# Reshaping a nanobody against a Helicobacter M67 family metallopeptidase

The surface this nanobody covers on the Helicobacter M67 family metallopeptidase is built from helices, strands and loops, and it mixes aromatic, aliphatic and polar side chains.

Target: MCLKLSTQHYQALLEHATKDSKLECCGYLLGYSQQNQNILNSIYPMRNAHSFPQTHFAFVPQEQLQVFHHCKSQNLQIIGIYHSHPSSPPIPSKEDLRFAYFEELSFLIISLQYGINLASYRISHNHTREERIEILGNSLR

Starting nanobody: QVQLQESGGGLVQPGGSLRLSCAASGTIRKGLFMGWYRQAPGKERELVASILLAYTAWYAESVEGRFTISRDNVKNTLYLQMNSLKPEDTAMYYCRDFEYDSWGQGTQVTVSS

Folding the sequences together gives this model.
């Protein structure tokens, strides 16, 4: 199992995560799933609606339908969610686990604690597994 | 394709309760954003409740406080717990998967004395 993205996707994630680097950013990963691999086409940044956004994130319920209309119009699927950890490692917190009920979804965490570190997980109700991140079009990395 | 099958409808007295189920099968990606619609005779189908990522629920004003949407991720099943039922809740109830734009065949709920 693997999350595949491009260098352009990586830079888009960093731009969102560092725009207000003291707060958690969040959004959806859009693309396609193929034999337990999630292939990113684009990110869909979301507003962090949590009342304590320094250490938490939440999606706005009313804006969620817009994501699915967008996916339908672009022939995309939601393949995961992402959020940032401004000052903690890229490991799911207990709170983060509430969003990862589907093991086909990538749960990507961008840590800003000591430089930029990414980790992605597949989460079922019983366990968490770290998955491989593969950056396409940058095989010399 | 996702295939959806509703069950749990029936005849109930006003003030009673029913629990609807919607079993999803087919593709390996399931149930990210799902909802319950209802259609009364001569009316348009209306969204009653929806749930995203098995966590974030939305309810129509007419059912808020009486209906509860939930999802069992292990069974891949969507539920609608309907309490304090009223005659105006009489309708065919459909589940929908918004990602695949799939619908079930419906289950009838009838609330009458």
């Amino acid at each position: 199992m693997c999350l595949k993205l491009s260098t352009q996707h990586y830079q888009a994630l960093l731009e969102h995560a560092t725009k207000d680097s003291k707060l958690e950013c969040c959004g959806y990963l859009l693309g396609y799933s193929q034999q337990n691999q999630n292939i990113l086409n684009s990110i869909y940044p979301m507003r962090n609606a949590h009342s304590f956004p320094q250490t938490h994130f939440a999606f706005v319920p009313q804006e969620q339908l817009q994501v699915f209309h967008h996916c339908k119009s672009q022939n995309l699927q939601i393949i995961g969610i992402y959020h940032s950890h401004p000052s903690s490692p890229p490991i799911p917190s207990k709170e983060d686990l509430r969003f990862a009920y589907f093991e086909e979804l990538s749960f990507l965490i961008i840590s800003l604690q000591y430089g930029i570190n990414l980790a992605s997980y597949r989460i079922s109700h019983n366990h968490t597994r770290e998955e491989r991140i593969e950056i396409l079009g940058n095989s010399l990395r | 394709q996702v295939q959806l099958q509703e069950s749990g409808g029936g005849l109930v007295q006003p003030g009673g309760s029913l629990r609807l189920s919607c079993a999803a099968s087919g593709t390996i990606r399931k149930g990210l954003f799902m909802g319950w619609y209802r259609q009364a005779p001569g009316k348009e189908r209306e969204l009653v409740a929806s749930i995203l990522l098995a966590y974030t629920a939305w309810y129509a004003e007419s059912v808020e406080g009486r209906f509860t949407i939930s999802r069992d991720n292990v069974k891949n099943t969507l539920y609608l717990q309907m309490n304090s039922l009223k005659p105006e809740d009489t309708a065919m109830y459909y589940c929908r998967d918004f990602e695949y734009d799939s619908w079930g065949q419906g289950t009838q709920v009838t609330v009458s004395s």

All structures are computed, and every shift in binding is a prediction, not a measurement. Each mutant is made from, and compared with, the best design so far, called the parent. Changes are always in the binder, numbered sequentially rather than by an antibody scheme.

## Mutant 1

Does Lys30Pro, in CDR1, make the binder less effective? The starting design has no reliable pose, so Lys30 has no known partners.

Prediction: No, it should be about equally effective, and the parent stays. Pro30 lies against the target's Phe102, to no evident benefit.

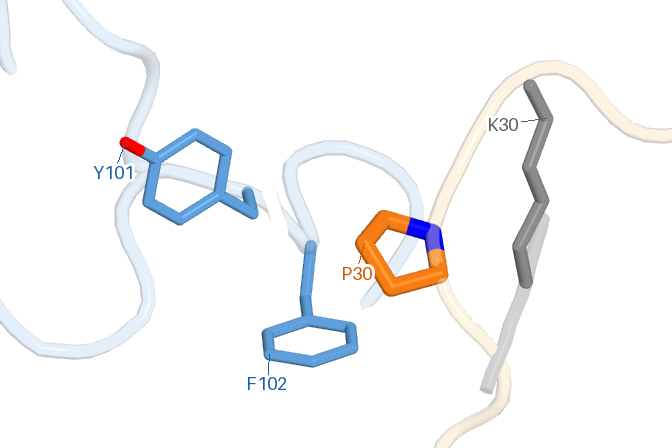
Lys30Pro by target Tyr101 and Phe102, with the old binder overlaid on the new pose: old side chain gray, new orange, target blue. Each close-up shows one of several predicted models, with close polar atoms joined by dashes; some don't hold up in repeat predictions, and the text doesn't count them.

## Mutant 2

If I introduce Trp58Tyr in CDR2, does binding go down? Trp58's contacts are likewise uncertain.

Prediction: No, modelled binding goes up, and this becomes the parent. Tyr58 rests on the target's helical Pro61, Gln62 and Gln64. A smaller ring with a polar tip may suit this partly polar patch.

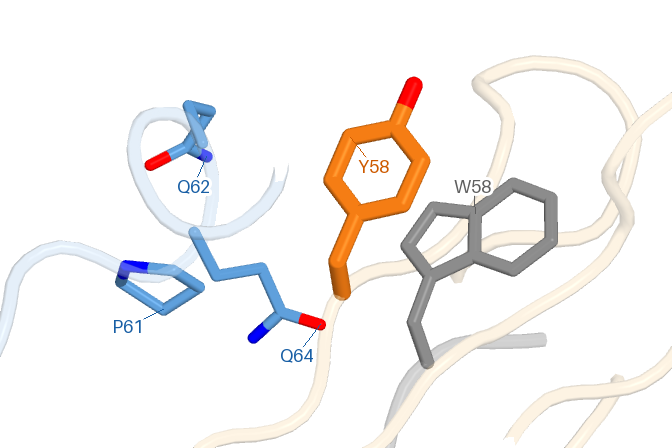
Trp58Tyr with target Pro61, Gln62 and Gln64.

## Mutant 3

How would binding shift with Leu52Phe? Leu52, in CDR2, sits against the target's Tyr28 and Gln64.

Prediction: It would likely weaken. Phe52 keeps those partners and adds Phe59, but the binder's Ala54 loses target Phe102 and its Tyr58 loses Gln64. In this parent, the ring may crowd its neighbors.

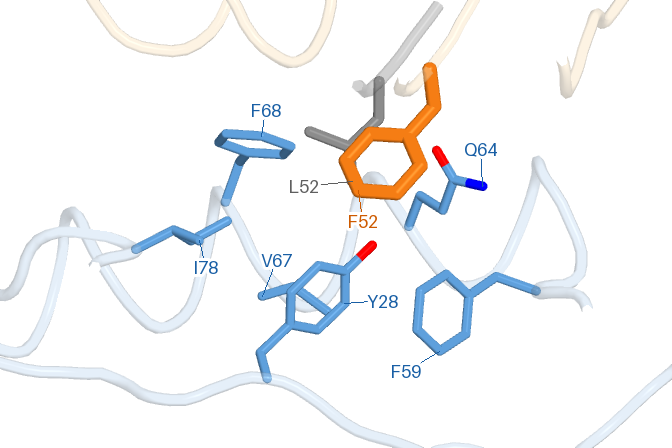
Leu52Phe among target Tyr28, Phe59, Gln64 and Phe68.

## Mutant 4

Does Ile28Thr + Leu52Phe + Leu53Pro render the binder less effective? Ile28, in CDR1, has no steady partner, Leu52 meets the target's Tyr28 and Gln64, and Leu53 meets Phe99 and Phe102.

Prediction: Yes, it is expected to be less effective. The pose moves: Thr28 stays unengaged, Phe52 keeps only Gln64, and Pro53 trades the aromatic rings for Leu105. Lost packing may outweigh a new salt bridge from binder Asp101 to target Lys72.

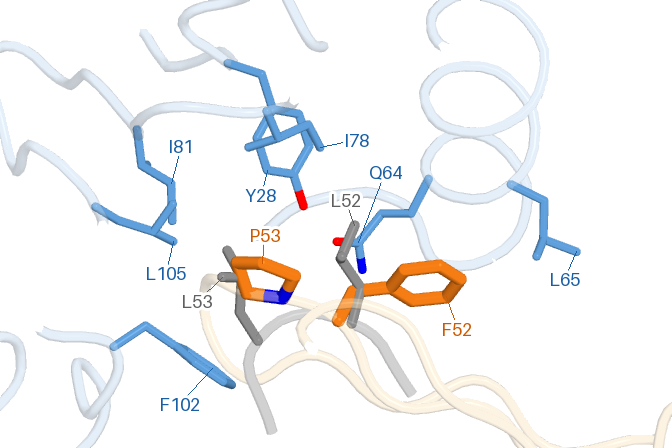
Leu53Pro and Leu52Phe near target Tyr28, Gln64, Phe102 and Leu105.

## Mutant 5

If I introduce Leu32Met + Tyr58Asn + Phe98Asp, does binding go down? Leu32 in CDR1 touches the target's Phe102, Tyr58 covers Pro61, Gln62 and Gln64, and Phe98 in CDR3 lies on Leu65 and Phe68.

Prediction: Yes, computed binding drops sharply, and no trustworthy pose remains. Putting a charge against hydrophobic residues is a plausible cause, though no change is isolated.

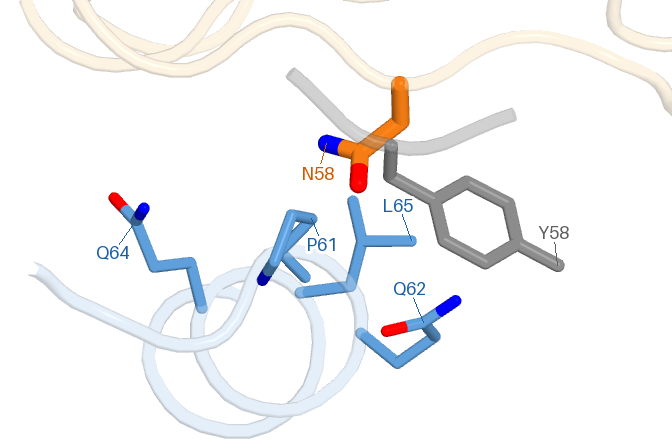
Tyr58Asn with target Pro61, Gln62, Gln64 and Leu65.

## Mutant 6

How would binding shift if the current parent took on Lys30Pro? Here Lys30 grazes the target's Tyr101, Phe102 and Glu104.

Prediction: It would likely weaken. Pro30 only brushes Phe102 and the pose shifts, costing the binder Ala54's contact with Phe102 and Thr56's backbone hydrogen bond to Gln64. A stiffer loop may fit this parent poorly.

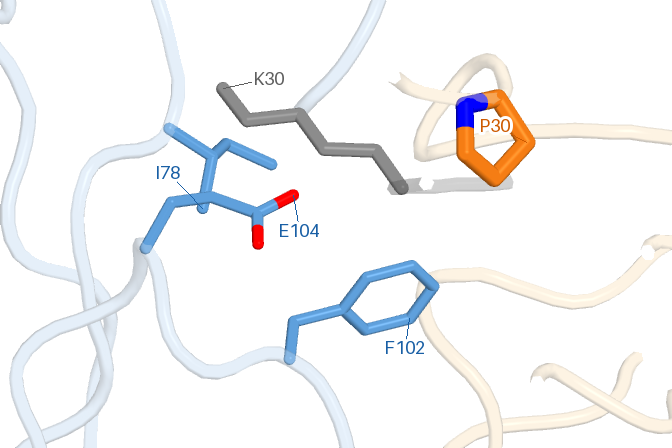
Lys30Pro near target Ile78, Phe102 and Glu104.

## Mutant 7

Does Phe33Gly + Leu52Phe + Thr56Ser make the binder less effective? Phe33 in CDR1 covers the target's Gln64, Leu65 and Phe68, and Leu52 meets Tyr28 and Gln64. Thr56 in CDR2 touches Pro61 and forms a backbone hydrogen bond to Gln64.

Prediction: No, it should be more effective, and all three changes carry forward. Phe52 takes over Phe33's partners and adds Pro61, Gly33 skims Phe68, and Ser56 hydrogen-bonds to Gln64. The binder's Leu32 and Glu99 also reach Phe68, and Leu53 reaches Tyr28. Removing one ring may make room for the other, which would explain why Leu52Phe alone fares poorly.

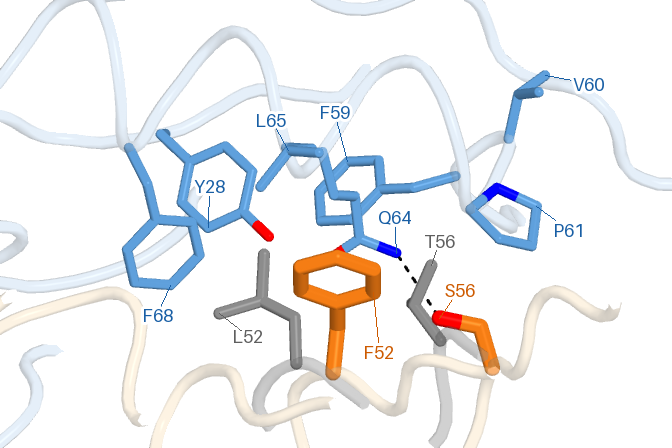
Leu52Phe and Thr56Ser with target Pro61, Gln64, Leu65 and Phe68.

## Mutant 8

If I introduce Ala54Leu + Tyr58Thr + Phe98Ile, does binding go down? Ala54 in CDR2 brushes the target's Phe102, Tyr58 rests on Gln62, and Phe98 on Leu65 and Phe68.

Prediction: Yes, modelled binding drops. Leu54 reaches Phe57, Phe59, Ile81 and Phe99, Thr58 moves to Pro61, and Ile98 keeps the same partners. Giving up two aromatic rings may cost more than the leucine gains.

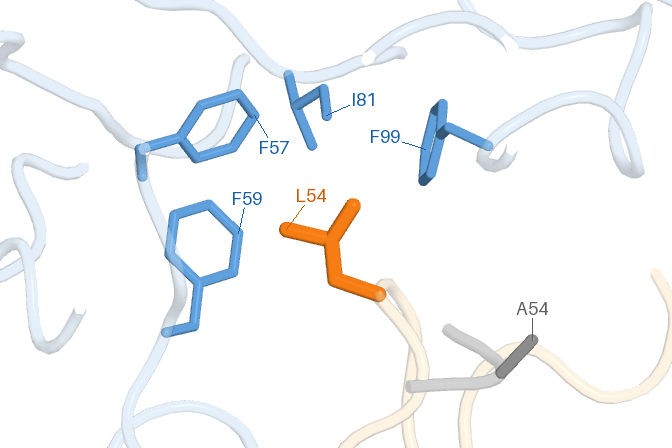
Ala54Leu with target Phe57, Phe59, Ile81 and Phe99, the old binder overlaid on the new pose.

## Mutant 9

How would binding shift with Leu32Val + Leu53Thr + Glu99Ile? Leu32 contacts the target's Phe68, Ile78 and Phe102; Leu53 contacts Tyr28, Phe99 and Phe102; Glu99 in CDR3 touches Phe68.

Prediction: It would likely weaken greatly, leaving no dependable pose. Shortening both leucines probably hollows out the hydrophobic center, although Glu99Ile could share the blame.

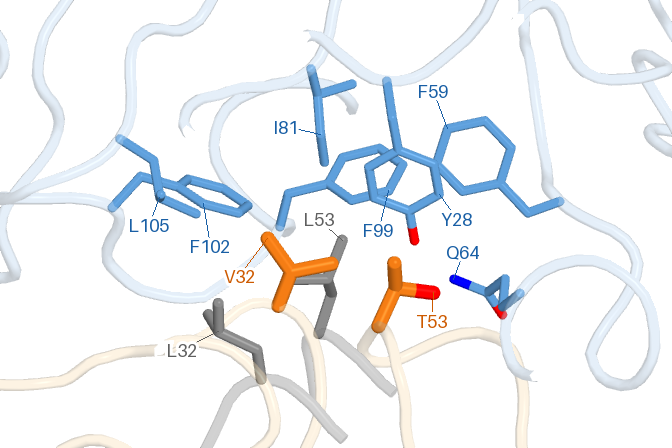
Leu53Thr and Leu32Val near target Tyr28, Phe99, Phe102 and Leu105.

## Mutant 10

Does Lys30Asn + Ala54Val + Phe98Met render the binder less effective? Lys30 skims the target's Phe102 and Glu104, Ala54 skims Phe102, and Phe98 lies on Leu65 and Phe68.

Prediction: Yes, it is expected to be less effective. Asn30 remains peripheral and Met98 keeps the same partners. Val54 meets Phe57, Ala58, Phe59, Ile81 and Phe99, with a backbone hydrogen bond to Gln64, but binder Leu53 loses Tyr28. Again, enlarging position 54 while removing the ring at 98 appears a poor trade.

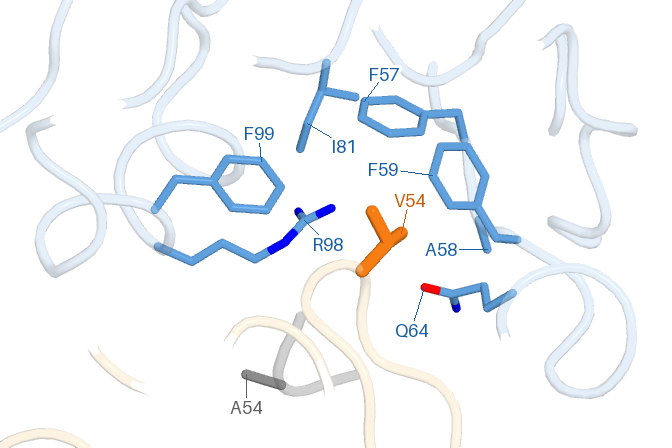
Ala54Val near target Phe57, Phe59, Gln64, Ile81 and Phe99, the old binder overlaid on the new pose.

## Mutant 11

If I introduce Ala57Leu, does binding go down? Ala57, in CDR2, just reaches the target's Pro61.

Prediction: Yes, computed binding drops. Leu57 still only grazes Pro61, while binder Ser56 gains a hydrogen bond to the backbone of target Phe59. The contacts do not explain the loss.

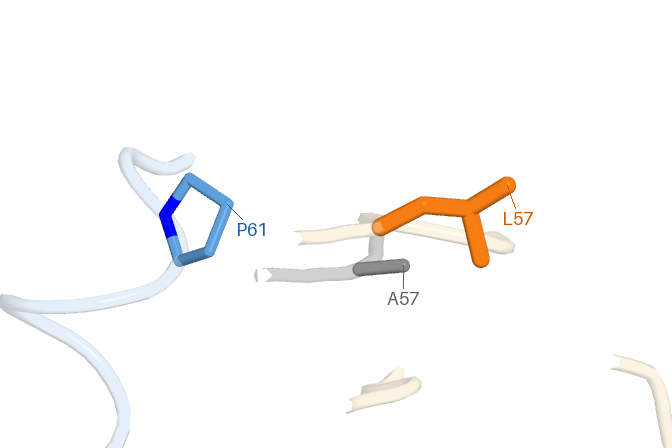
Ala57Leu beside target Pro61.

## Mutant 12

How would binding shift with Phe98Asn alone? Phe98 leans on the target's Leu65 and Phe68.

Prediction: It would likely weaken greatly. Asn98 retains Phe68 but loses Leu65. A small polar amide presumably cannot cover this hydrophobic helix face as the ring does.

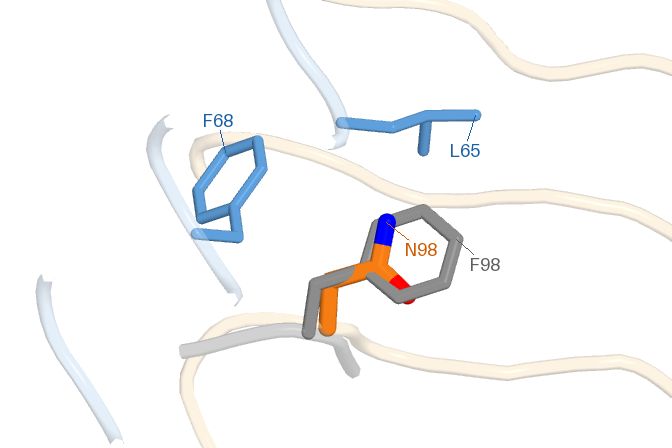
Phe98Asn with target Leu65 and Phe68.

## Mutant 13

Does Gly31Ser make the binder less effective? Gly31, in CDR1, lightly touches the target's Phe102.

Prediction: No, it should be more effective, and this becomes the parent. Ser31 is just as peripheral, but binder Arg29 now meets target Glu104 and Leu53 meets Leu105. Serine may act indirectly, by steadying the loop.

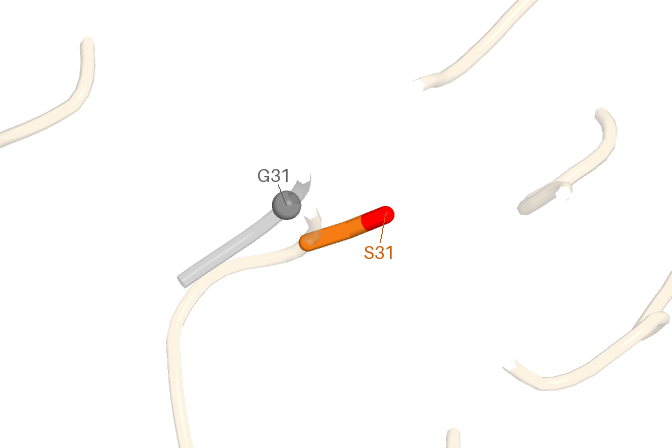
Gly31Ser, with no target residue near enough to draw.

## Mutant 14

If I introduce Ser31Thr + Leu32Met + Phe98Tyr, does binding go down? Ser31 brushes the target's Phe102, Leu32 nestles among Phe68, Ile78, Phe102 and Leu105, and Phe98 covers Leu65 and Phe68.

Prediction: Yes, modelled binding drops. All three keep their partners, so the contacts offer no explanation, and no single change can be blamed.

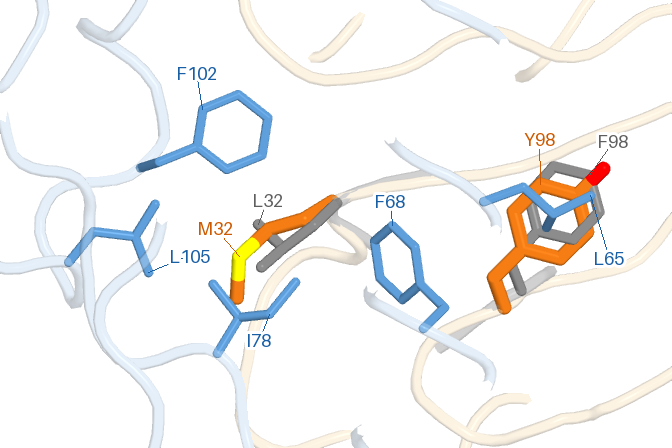
Leu32Met and Phe98Tyr with target Leu65, Phe68, Ile78, Phe102 and Leu105.

## Mutant 15

How would binding shift with Lys30Pro + Tyr55Asp? Lys30 grazes the target's Tyr101 and Phe102, and Tyr55 in CDR2 grazes Arg98.

Prediction: It would probably strengthen, and both changes are kept. Pro30 settles against Tyr101 and Phe102, while Asp55 has no steady partner. Binder Arg29 swaps a hydrogen bond to Ile78's backbone for a salt bridge with Glu104, and Glu99 leaves Phe68. Since Lys30Pro alone does not help earlier parents, the gain may depend on Asp55 or on the intervening changes.

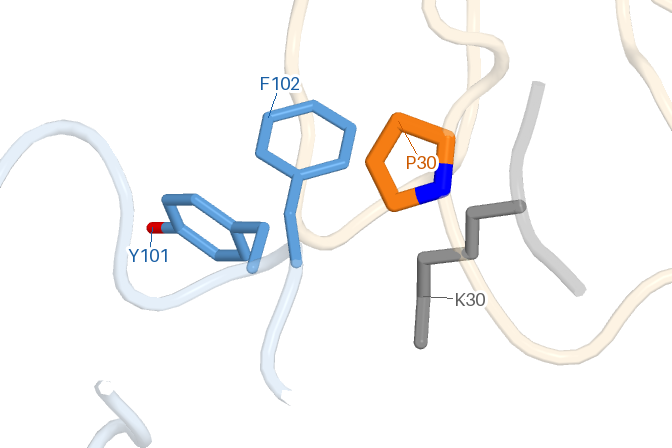
Lys30Pro with target Tyr101 and Phe102.

## What does this target want from a binder?

Mutant 15 is the best design overall, with a confidently modelled interface and far better predicted binding than the start. It carries Lys30Pro + Gly31Ser + Phe33Gly + Leu52Phe + Tyr55Asp + Thr56Ser + Trp58Tyr.

Final nanobody: QVQLQESGGGLVQPGGSLRLSCAASGTIRPSLGMGWYRQAPGKERELVASIFLADSAYYAESVEGRFTISRDNVKNTLYLQMNSLKPEDTAMYYCRDFEYDSWGQGTQVTVSS

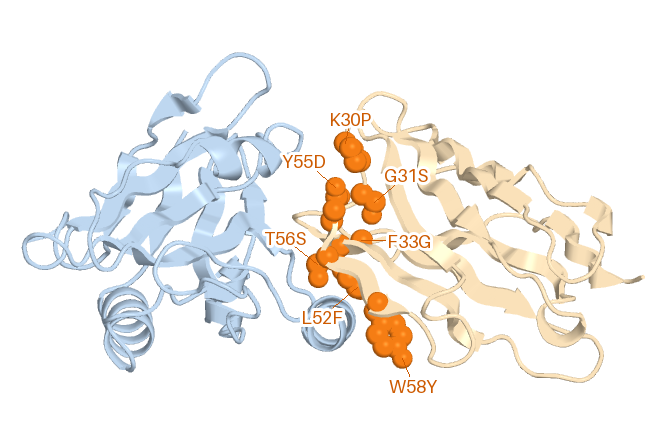
The final complex, target pale blue and binder pale orange, with side chains that differ from the start as orange spheres.

The predictions favor a hydrophobic center. Binder Phe98 and Phe52, the latter paired with Gly33, cover the target's Leu65 and Phe68. Leucines at 32 and 53 flank target Phe102, with Leu32 also reaching Phe68 and Ile78, and Leu53 reaching Tyr28 and Phe99.

Around that center, they favor Tyr58 on the target's Pro61 and Gln62, Ser56 hydrogen-bonded to Gln64, and serine at 31. Pro30 and the framework's Asn73 and Val74 meet target Tyr101. Salt bridges join binder Arg29 to Glu104 and binder Asp101 to Lys72.

The predictions argue against a small polar residue at binder position 98, leucine at 57, and phenylalanines at both 33 and 52. Shrinking the central leucines and enlarging Ala54 also look unfavorable, though these are tested only alongside other changes.